The surface covered by this antibody Fv lay on a type II toxin-antitoxin system RelE/ParE family toxin from Bacteroidota. It joined the toxin's N-terminal strand, which offered backbone hydrogen bonds, to a helical face where leucines sat among charged side chains.

Target sequence: MVEVIWTKKALGQLERAVKYIQDEQGTSYAKIVLNKILDSTELLENHPNIGTIEPLLKHKKSEYRFLVVWSYKIIYRMTKSKVVISRVFHTSRDPKKLKGI

Starting design: VH: QVQLVQSGAEVKKPGASVKVSCKASGYGLFGAVINWMRQAPGQGLEWMGWILFDNKRTKYADKFQGRVTFTLDTSISTAYMELSRLRSDDTAVYYCARSEFNYPALLEYWGQGTLVTVSS VL: DVVMTQSPLSLPVTLGQPASISCRSSQSVVSAGGDTMLHWYLQKPGQSPQLLIYKVSNRASGVPDRFSGSGSGTDFTLKISRVEAEDVGVYYCMQSLNGMGTFGQGTKLEIK

Predicted structure:
Amino acid sequence: MVEVIWTKKALGQLERAVKYIQDEQGTSYAKIVLNKILDSTELLENHPNIGTIEPLLKHKKSEYRFLVVWSYKIIYRMTKSKVVISRVFHTSRDPKKLKGI
Amino acid sequence: QVQLVQSGAEVKKPGASVKVSCKASGYGLFGAVINWMRQAPGQGLEWMGWILFDNKRTKYADKFQGRVTFTLDTSISTAYMELSRLRSDDTAVYYCARSEFNYPALLEYWGQGTLVTVSS
Amino acid sequence: DVVMTQSPLSLPVTLGQPASISCRSSQSVVSAGGDTMLHWYLQKPGQSPQLLIYKVSNRASGVPDRFSGSGSGTDFTLKISRVEAEDVGVYYCMQSLNGMGTFGQGTKLEIK
Repeated sequence: MVEVIWTKKALGQLERAVKYIQDEQGTSYAKIVLNKILDSTELLENHPNIGTIEPLLKHKKSEYRFLVVWSYKIIYRMTKSKVVISRVFHTSRDPKKLKGI
Repeated sequence: QVQLVQSGAEVKKPGASVKVSCKASGYGLFGAVINWMRQAPGQGLEWMGWILFDNKRTKYADKFQGRVTFTLDTSISTAYMELSRLRSDDTAVYYCARSEFNYPALLEYWGQGTLVTVSS
Repeated sequence: DVVMTQSPLSLPVTLGQPASISCRSSQSVVSAGGDTMLHWYLQKPGQSPQLLIYKVSNRASGVPDRFSGSGSGTDFTLKISRVEAEDVGVYYCMQSLNGMGTFGQGTKLEIK
């Protein structure tokens, strides 16, 4: 079992995504999407390798993986005892959103 | 600056319910974990549980499971704690406190407290 | 069920002298990520509790450096190097492992 930690950037991206969904599709649907993302990342506590290796970050020293939850891509990296949720963005977004990771 | 402002004192009879509010100001509730504690007169602190910004993610201390319910109204940045089937030994000051998203139950900012008196 | 045991429960101290409060957990409070989830709070008379020390030894913002925390395993200590009048109150240790909170009984610090 590993500990799941969210970066400030990932939390900010999640907040913006939830607000966008709320504005476009209403509060009830935004809550459903938020809960699905939180449920999926919680699974990483016991299944940290369930995500797909991120090919655009293979050059990094840490292993980066991703989950796709409906239209959202969730990038995380693994350490000895933690999963660090690093980015959350819509799958239609430019891969350059991985800058600075 | 974070502030948590709680509703006013309540007097209740045994068997009733009480609902205490905790309004956040200075920023919204996104990413907040709102914890609830109580302190009976002359006694120590007791942790009751927490809620993350929707009703799906709560944690309740075993002692209160089945009697306490946490809810949120994110449109007004307010958390609620409802305790049912009140007994005289539920007389206490009830506190809300905010934790960071990653560290639930690490109580960084505290409300001013709400006295709930349960008497016949 | 993690039980937190503080000692002493009552601590009369001469102004300007050091004070030490012990806290023992019934089991490890180290998270899977390696953080020790043990915190200290101060409740001054008539006030809400306030965070003093988090994760054993980190002072919260605005806490004077005369407060220090230490410990490992299941044994933890809060120290005040020179007690001031404003330090009067009840000190609580608290564990938060896995998002489940447990307070110690409290230690009442008084100036004698």

All structures and effects on binding described here came from computation, not experiment. Residues are numbered sequentially along each chain; binder residues are marked VH or VL, and unmarked ones belong to the target.

At the start, VH Phe30 and CDR-H2 lay against the helices, CDR-H3 met Ile5, Trp6 and Leu11, and CDR-L1 reached Glu3, Ser81 and Lys82. Each mutant was made from, and compared with, the best design so far, called the working design.

Combining VH N102D with VL S31I was predicted to reduce binding sharply. VH Asn102 had packed against Ile5 and Trp6 and hydrogen-bonded to the Trp6 backbone, while VL Ser31 had bonded to Glu3. The mutant could not be placed reliably on the target, and neither replacement could be blamed alone.

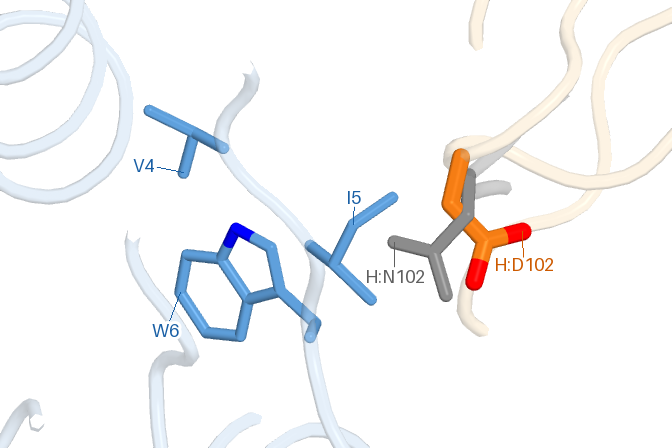
VH N102D laid onto the earlier pose, with the old side chain gray, the new one orange, and target Val4, Ile5 and Trp6 blue. The close-ups each come from a single predicted structure, whose polar contacts are dashed; the description keeps to bonds found in a majority of the models.

The VH K56E mutant was expected to bind far better, and became the working design. In CDR-H2, lysine had touched Asn35 and paired with Asp39; glutamate paired with Lys31 instead. VH Asn55 gained a hydrogen bond to Asn35, VH Phe30 reached Leu34, and VL Ala32 met Glu3, suggesting that the change of partner let the whole interface settle.

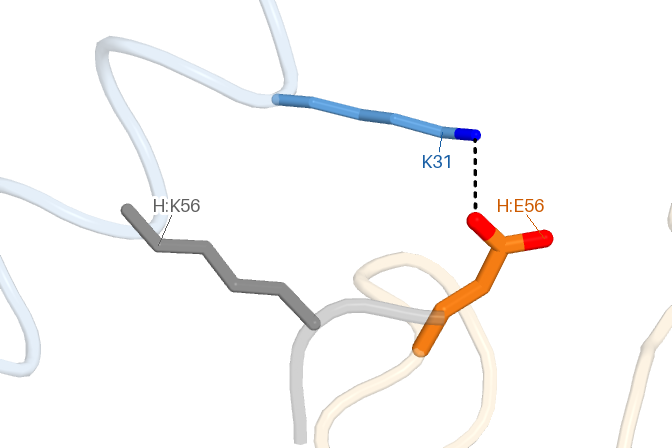
VH K56E and Lys31, with the old binder laid onto the new pose.

Carrying VL G33S, the binder formed a weaker predicted interaction than the working design. This CDR-L1 glycine had bonded through its backbone to Glu3 and Ser81. Serine still bonded to both and packed against Glu3 and Lys82, but the salt bridge from VL Asp35 to Lys82 and the VL Ala32 contact with Glu3 disappeared. The added side chain may have crowded its neighbours.

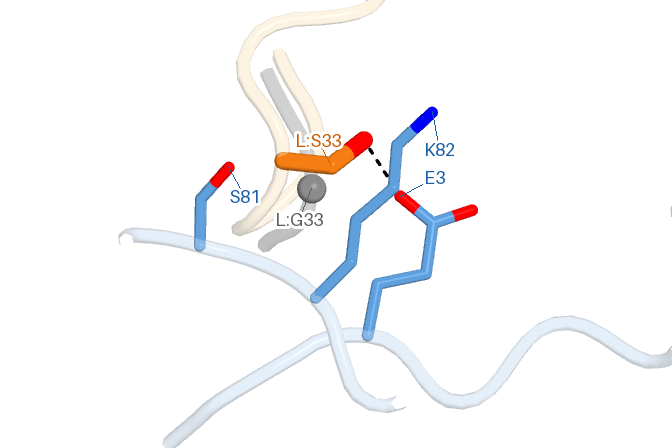
VL G33S beside Glu3, Ser81 and Lys82.

There was reason to expect that VH N102Y with VL S31K made binding much weaker. Both replacements put large side chains where small ones had bonded to the Trp6 backbone and Glu3. No trustworthy arrangement of the complex emerged, so their separate effects remained unknown.

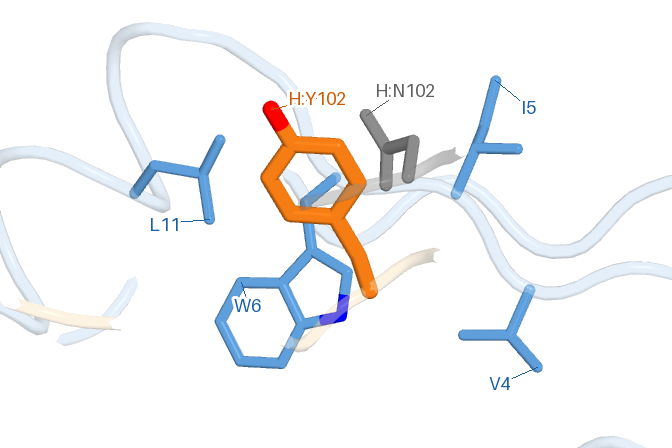
VH N102Y near Val4, Ile5, Trp6 and Leu11.

The computed effect of VH E56W was to improve binding, and it was carried forward. Glutamate's salt bridge to Lys31 gave way to a tryptophan lying across Asn35, Leu38 and Glu42 and hydrogen-bonding to Asp39. A broad ring with one hydrogen-bond donor plausibly suited this mixed surface. VH Asp54 took over Lys31 and VH Phe53 met Leu34 and Leu38, although VH Asn55 left Leu34 and Asn35, and VH Asn102 stopped packing against Trp6.

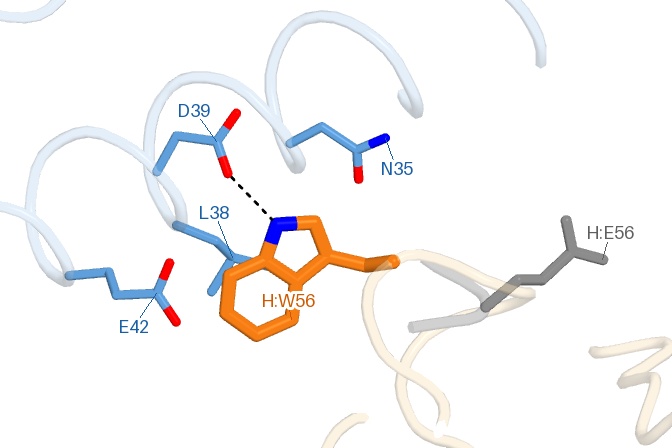
VH E56W with Asn35, Leu38, Asp39 and Glu42, the old binder laid onto the new pose.

The mutant pairing VH D54I with VL M100R bound better in the prediction, and both replacements were kept. Isoleucine traded aspartate's salt bridge to Lys31 for hydrophobic contact with Leu34 and Leu38. VH Phe53 left those leucines and VH Phe30 left Val18, while VH Asn55 regained Asn35. Neither residue at VL position 100, in CDR-L3, touched the target consistently. The leucine contact offered a plausible explanation, but neither replacement was tested alone.

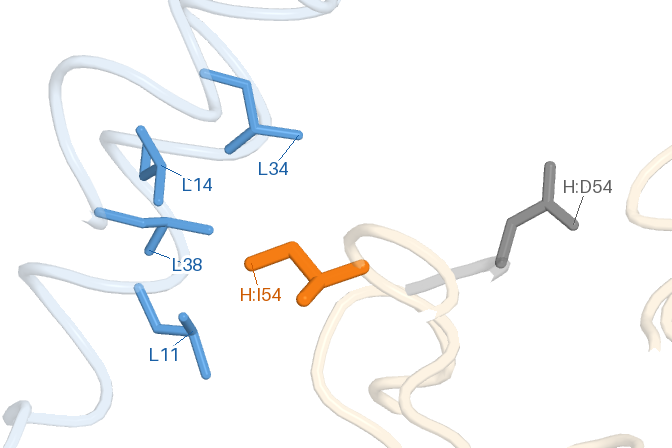
VH D54I with Leu11, Leu14, Leu34 and Leu38, the old binder laid onto the new pose.

With VH F30L, the modelled interaction was weaker than that of the working design. The CDR-H1 phenylalanine had rested on Leu14 and Glu15, whereas leucine reached only Glu15, and the bond from VH Asn55 to Asn35 was lost. The smaller side chain apparently covered too little of the helix.

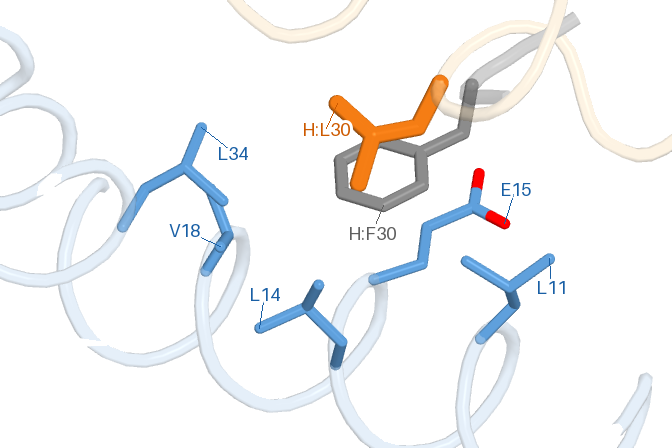
VH F30L facing Leu14, Glu15 and Val18.

VH F30W together with VL G33K was expected to make binding far weaker. Tryptophan kept Leu14 and Glu15 and added Val18, while lysine exchanged glycine's backbone bonds for packing and a salt bridge with Glu3. However, VH Arg57 lost Glu42, VH Tyr103 lost Ile5, and VL Ser31 lost Glu3. Extra bulk at either site, or both, may have shifted the binder enough to outweigh the local gains.

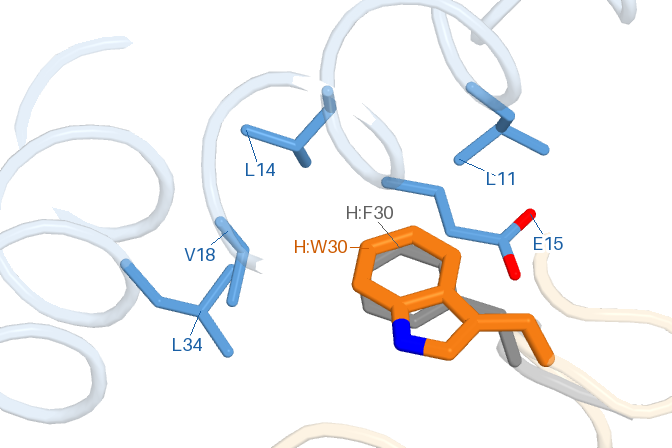
VH F30W facing Leu14, Glu15 and Val18.

VL V29I did essentially nothing to predicted binding and was not kept. Neither valine nor isoleucine at this CDR-L1 position made lasting contact with the target.

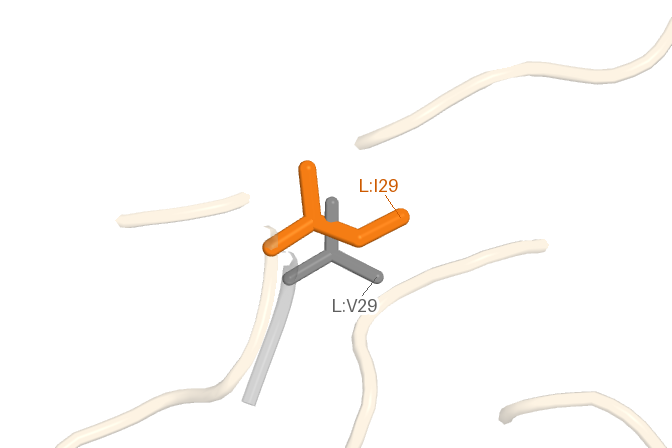
VL V29I, with no target residue close enough to be drawn.

The VL A32V mutant was computed to bind about equally well, so alanine stayed. Alanine touched Met1, and valine touched Val2 as well. Extra contact between CDR-L1 and the end of the target chain seemed to be worth little.

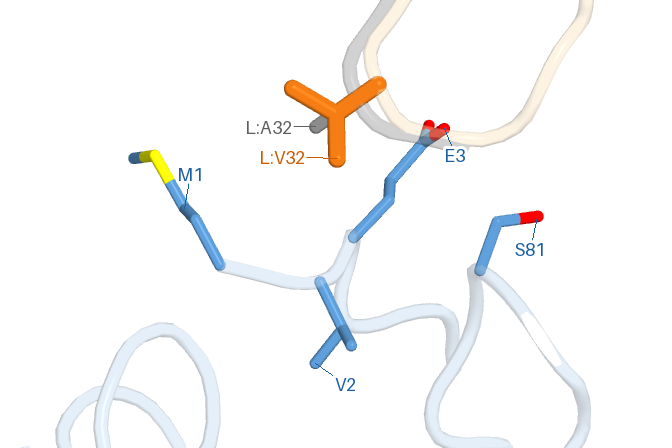
VL A32V near Met1, Val2, Glu3 and Ser81.

Carrying VH N102L, the binder had a far weaker predicted interaction than the working design. Asparagine had packed against Ile5 and bonded to the Trp6 backbone; with leucine, no dependable pose was found. Leucine is similar in size, but its side chain cannot hydrogen-bond, so this single replacement pointed to the amide as the important feature. The earlier double mutants with aspartate and tyrosine were consistent with that reading.

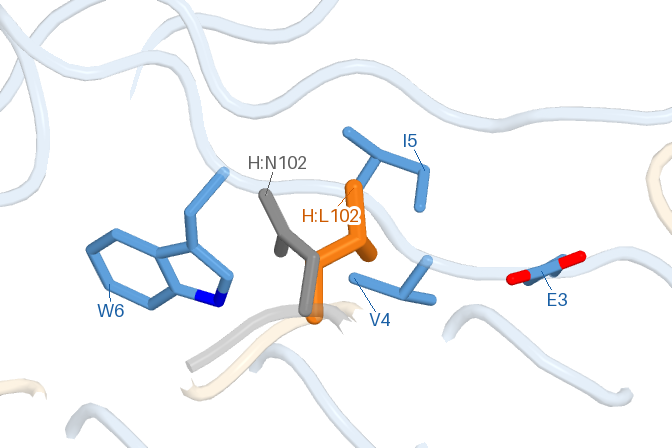
VH N102L laid onto the earlier pose, beside Glu3, Val4, Ile5 and Trp6.

There was reason to expect weaker binding from VL G33N. Like serine, asparagine bonded to glycine's partners, Glu3 and Ser81, and pressed against Glu3 and Lys82. VL Asp35 again lost its salt bridge to Lys82. Relief of its repulsion with Glu3, and renewed packing of VH Asn102 against Trp6, apparently did not compensate.

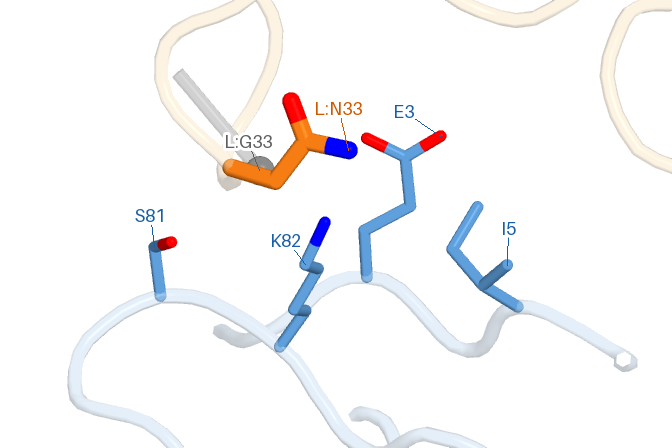
VL G33N among Glu3, Ile5, Ser81 and Lys82.

VH Y27D left modelled binding essentially unchanged and was not adopted. Neither side chain at this CDR-H1 position steadily engaged the target, which probably explained why so large a chemical change was tolerated.

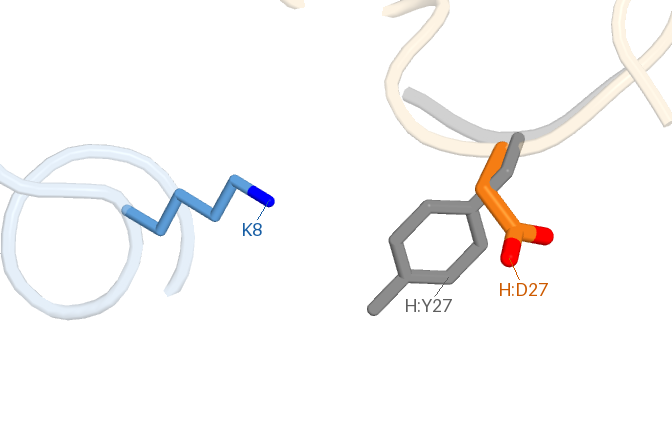
VH Y27D with Lys8.

The mutant combining VH F101V and VH Y103V was predicted to bind worse. In CDR-H3, phenylalanine had covered Trp6 and Leu11, and tyrosine had covered Ile5. The valines retained only the Leu11 contact, and VH Ile54 also lost Leu34. Short, branched side chains probably lacked the reach of the rings, though the cost could not be divided between them.

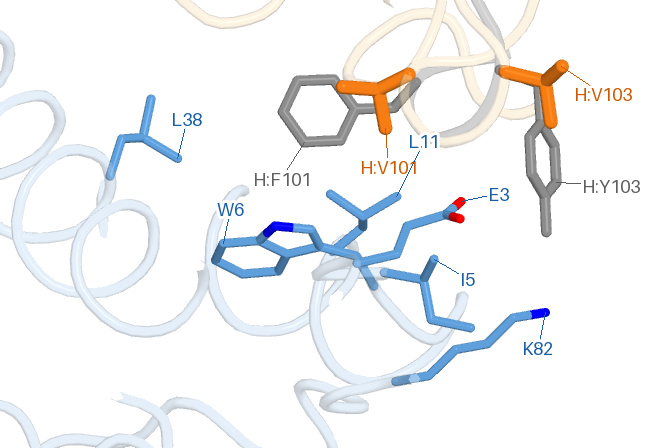
VH F101V and VH Y103V with Ile5, Trp6, Leu11 and nearby target residues.

With VH I54F, the computed interaction was weaker than that of the working design. Phenylalanine contacted Leu34 and Leu38 just as isoleucine had, and VH Phe30 regained Val18, so the contacts did not explain the decline.

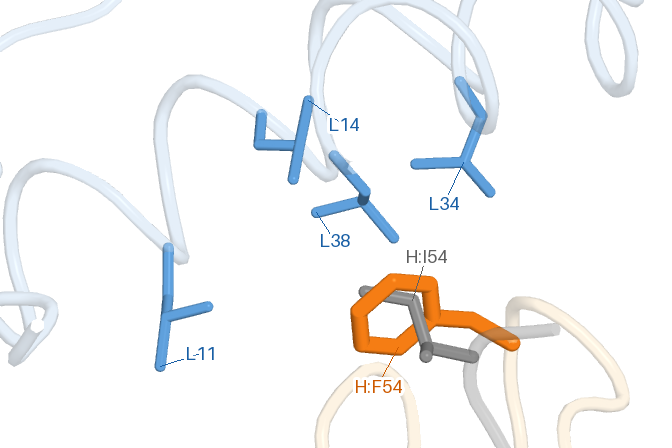
VH I54F beside Leu11, Leu14, Leu34 and Leu38.

The best design overall carried VH D54I, VH K56W (by way of glutamate) and VL M100R. It had a confidently modelled interface and was predicted to bind far better than the start.

Final design: VH: QVQLVQSGAEVKKPGASVKVSCKASGYGLFGAVINWMRQAPGQGLEWMGWILFINWRTKYADKFQGRVTFTLDTSISTAYMELSRLRSDDTAVYYCARSEFNYPALLEYWGQGTLVTVSS VL: DVVMTQSPLSLPVTLGQPASISCRSSQSVVSAGGDTMLHWYLQKPGQSPQLLIYKVSNRASGVPDRFSGSGSGTDFTLKISRVEAEDVGVYYCMQSLNGRGTFGQGTKLEIK

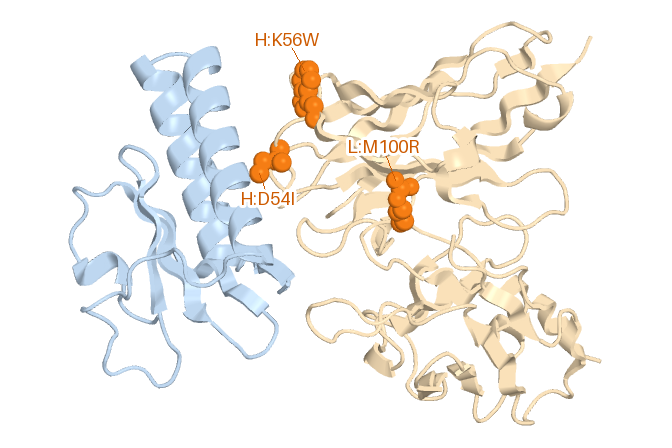
The final complex, with the target pale blue, the binder pale orange, and side chains that differ from the start as orange spheres.

On the helical face, the predictions favored hydrophobic side chains of the right size: VH Phe30 rather than leucine against Leu14 and Glu15, and VH Ile54 rather than phenylalanine against Leu34 and Leu38. Beside them, VH Asn55 bonded to Asn35 and VH Arg57 paired with Glu42. Tryptophan was preferred at VH position 56, although its initial contacts were not evident in the final complex.

Along the strand, the predictions favored the amide of VH Asn102 at the Trp6 backbone, flanked by aromatic VH Phe101 and VH Tyr103. Near Glu3 and Lys82, they favored a compact CDR-L1 with VL Ser31, VL Gly33 and VL Asp35. The changes to avoid were replacing VH Asn102, shrinking both of its aromatic neighbours, and adding a side chain at VL position 33.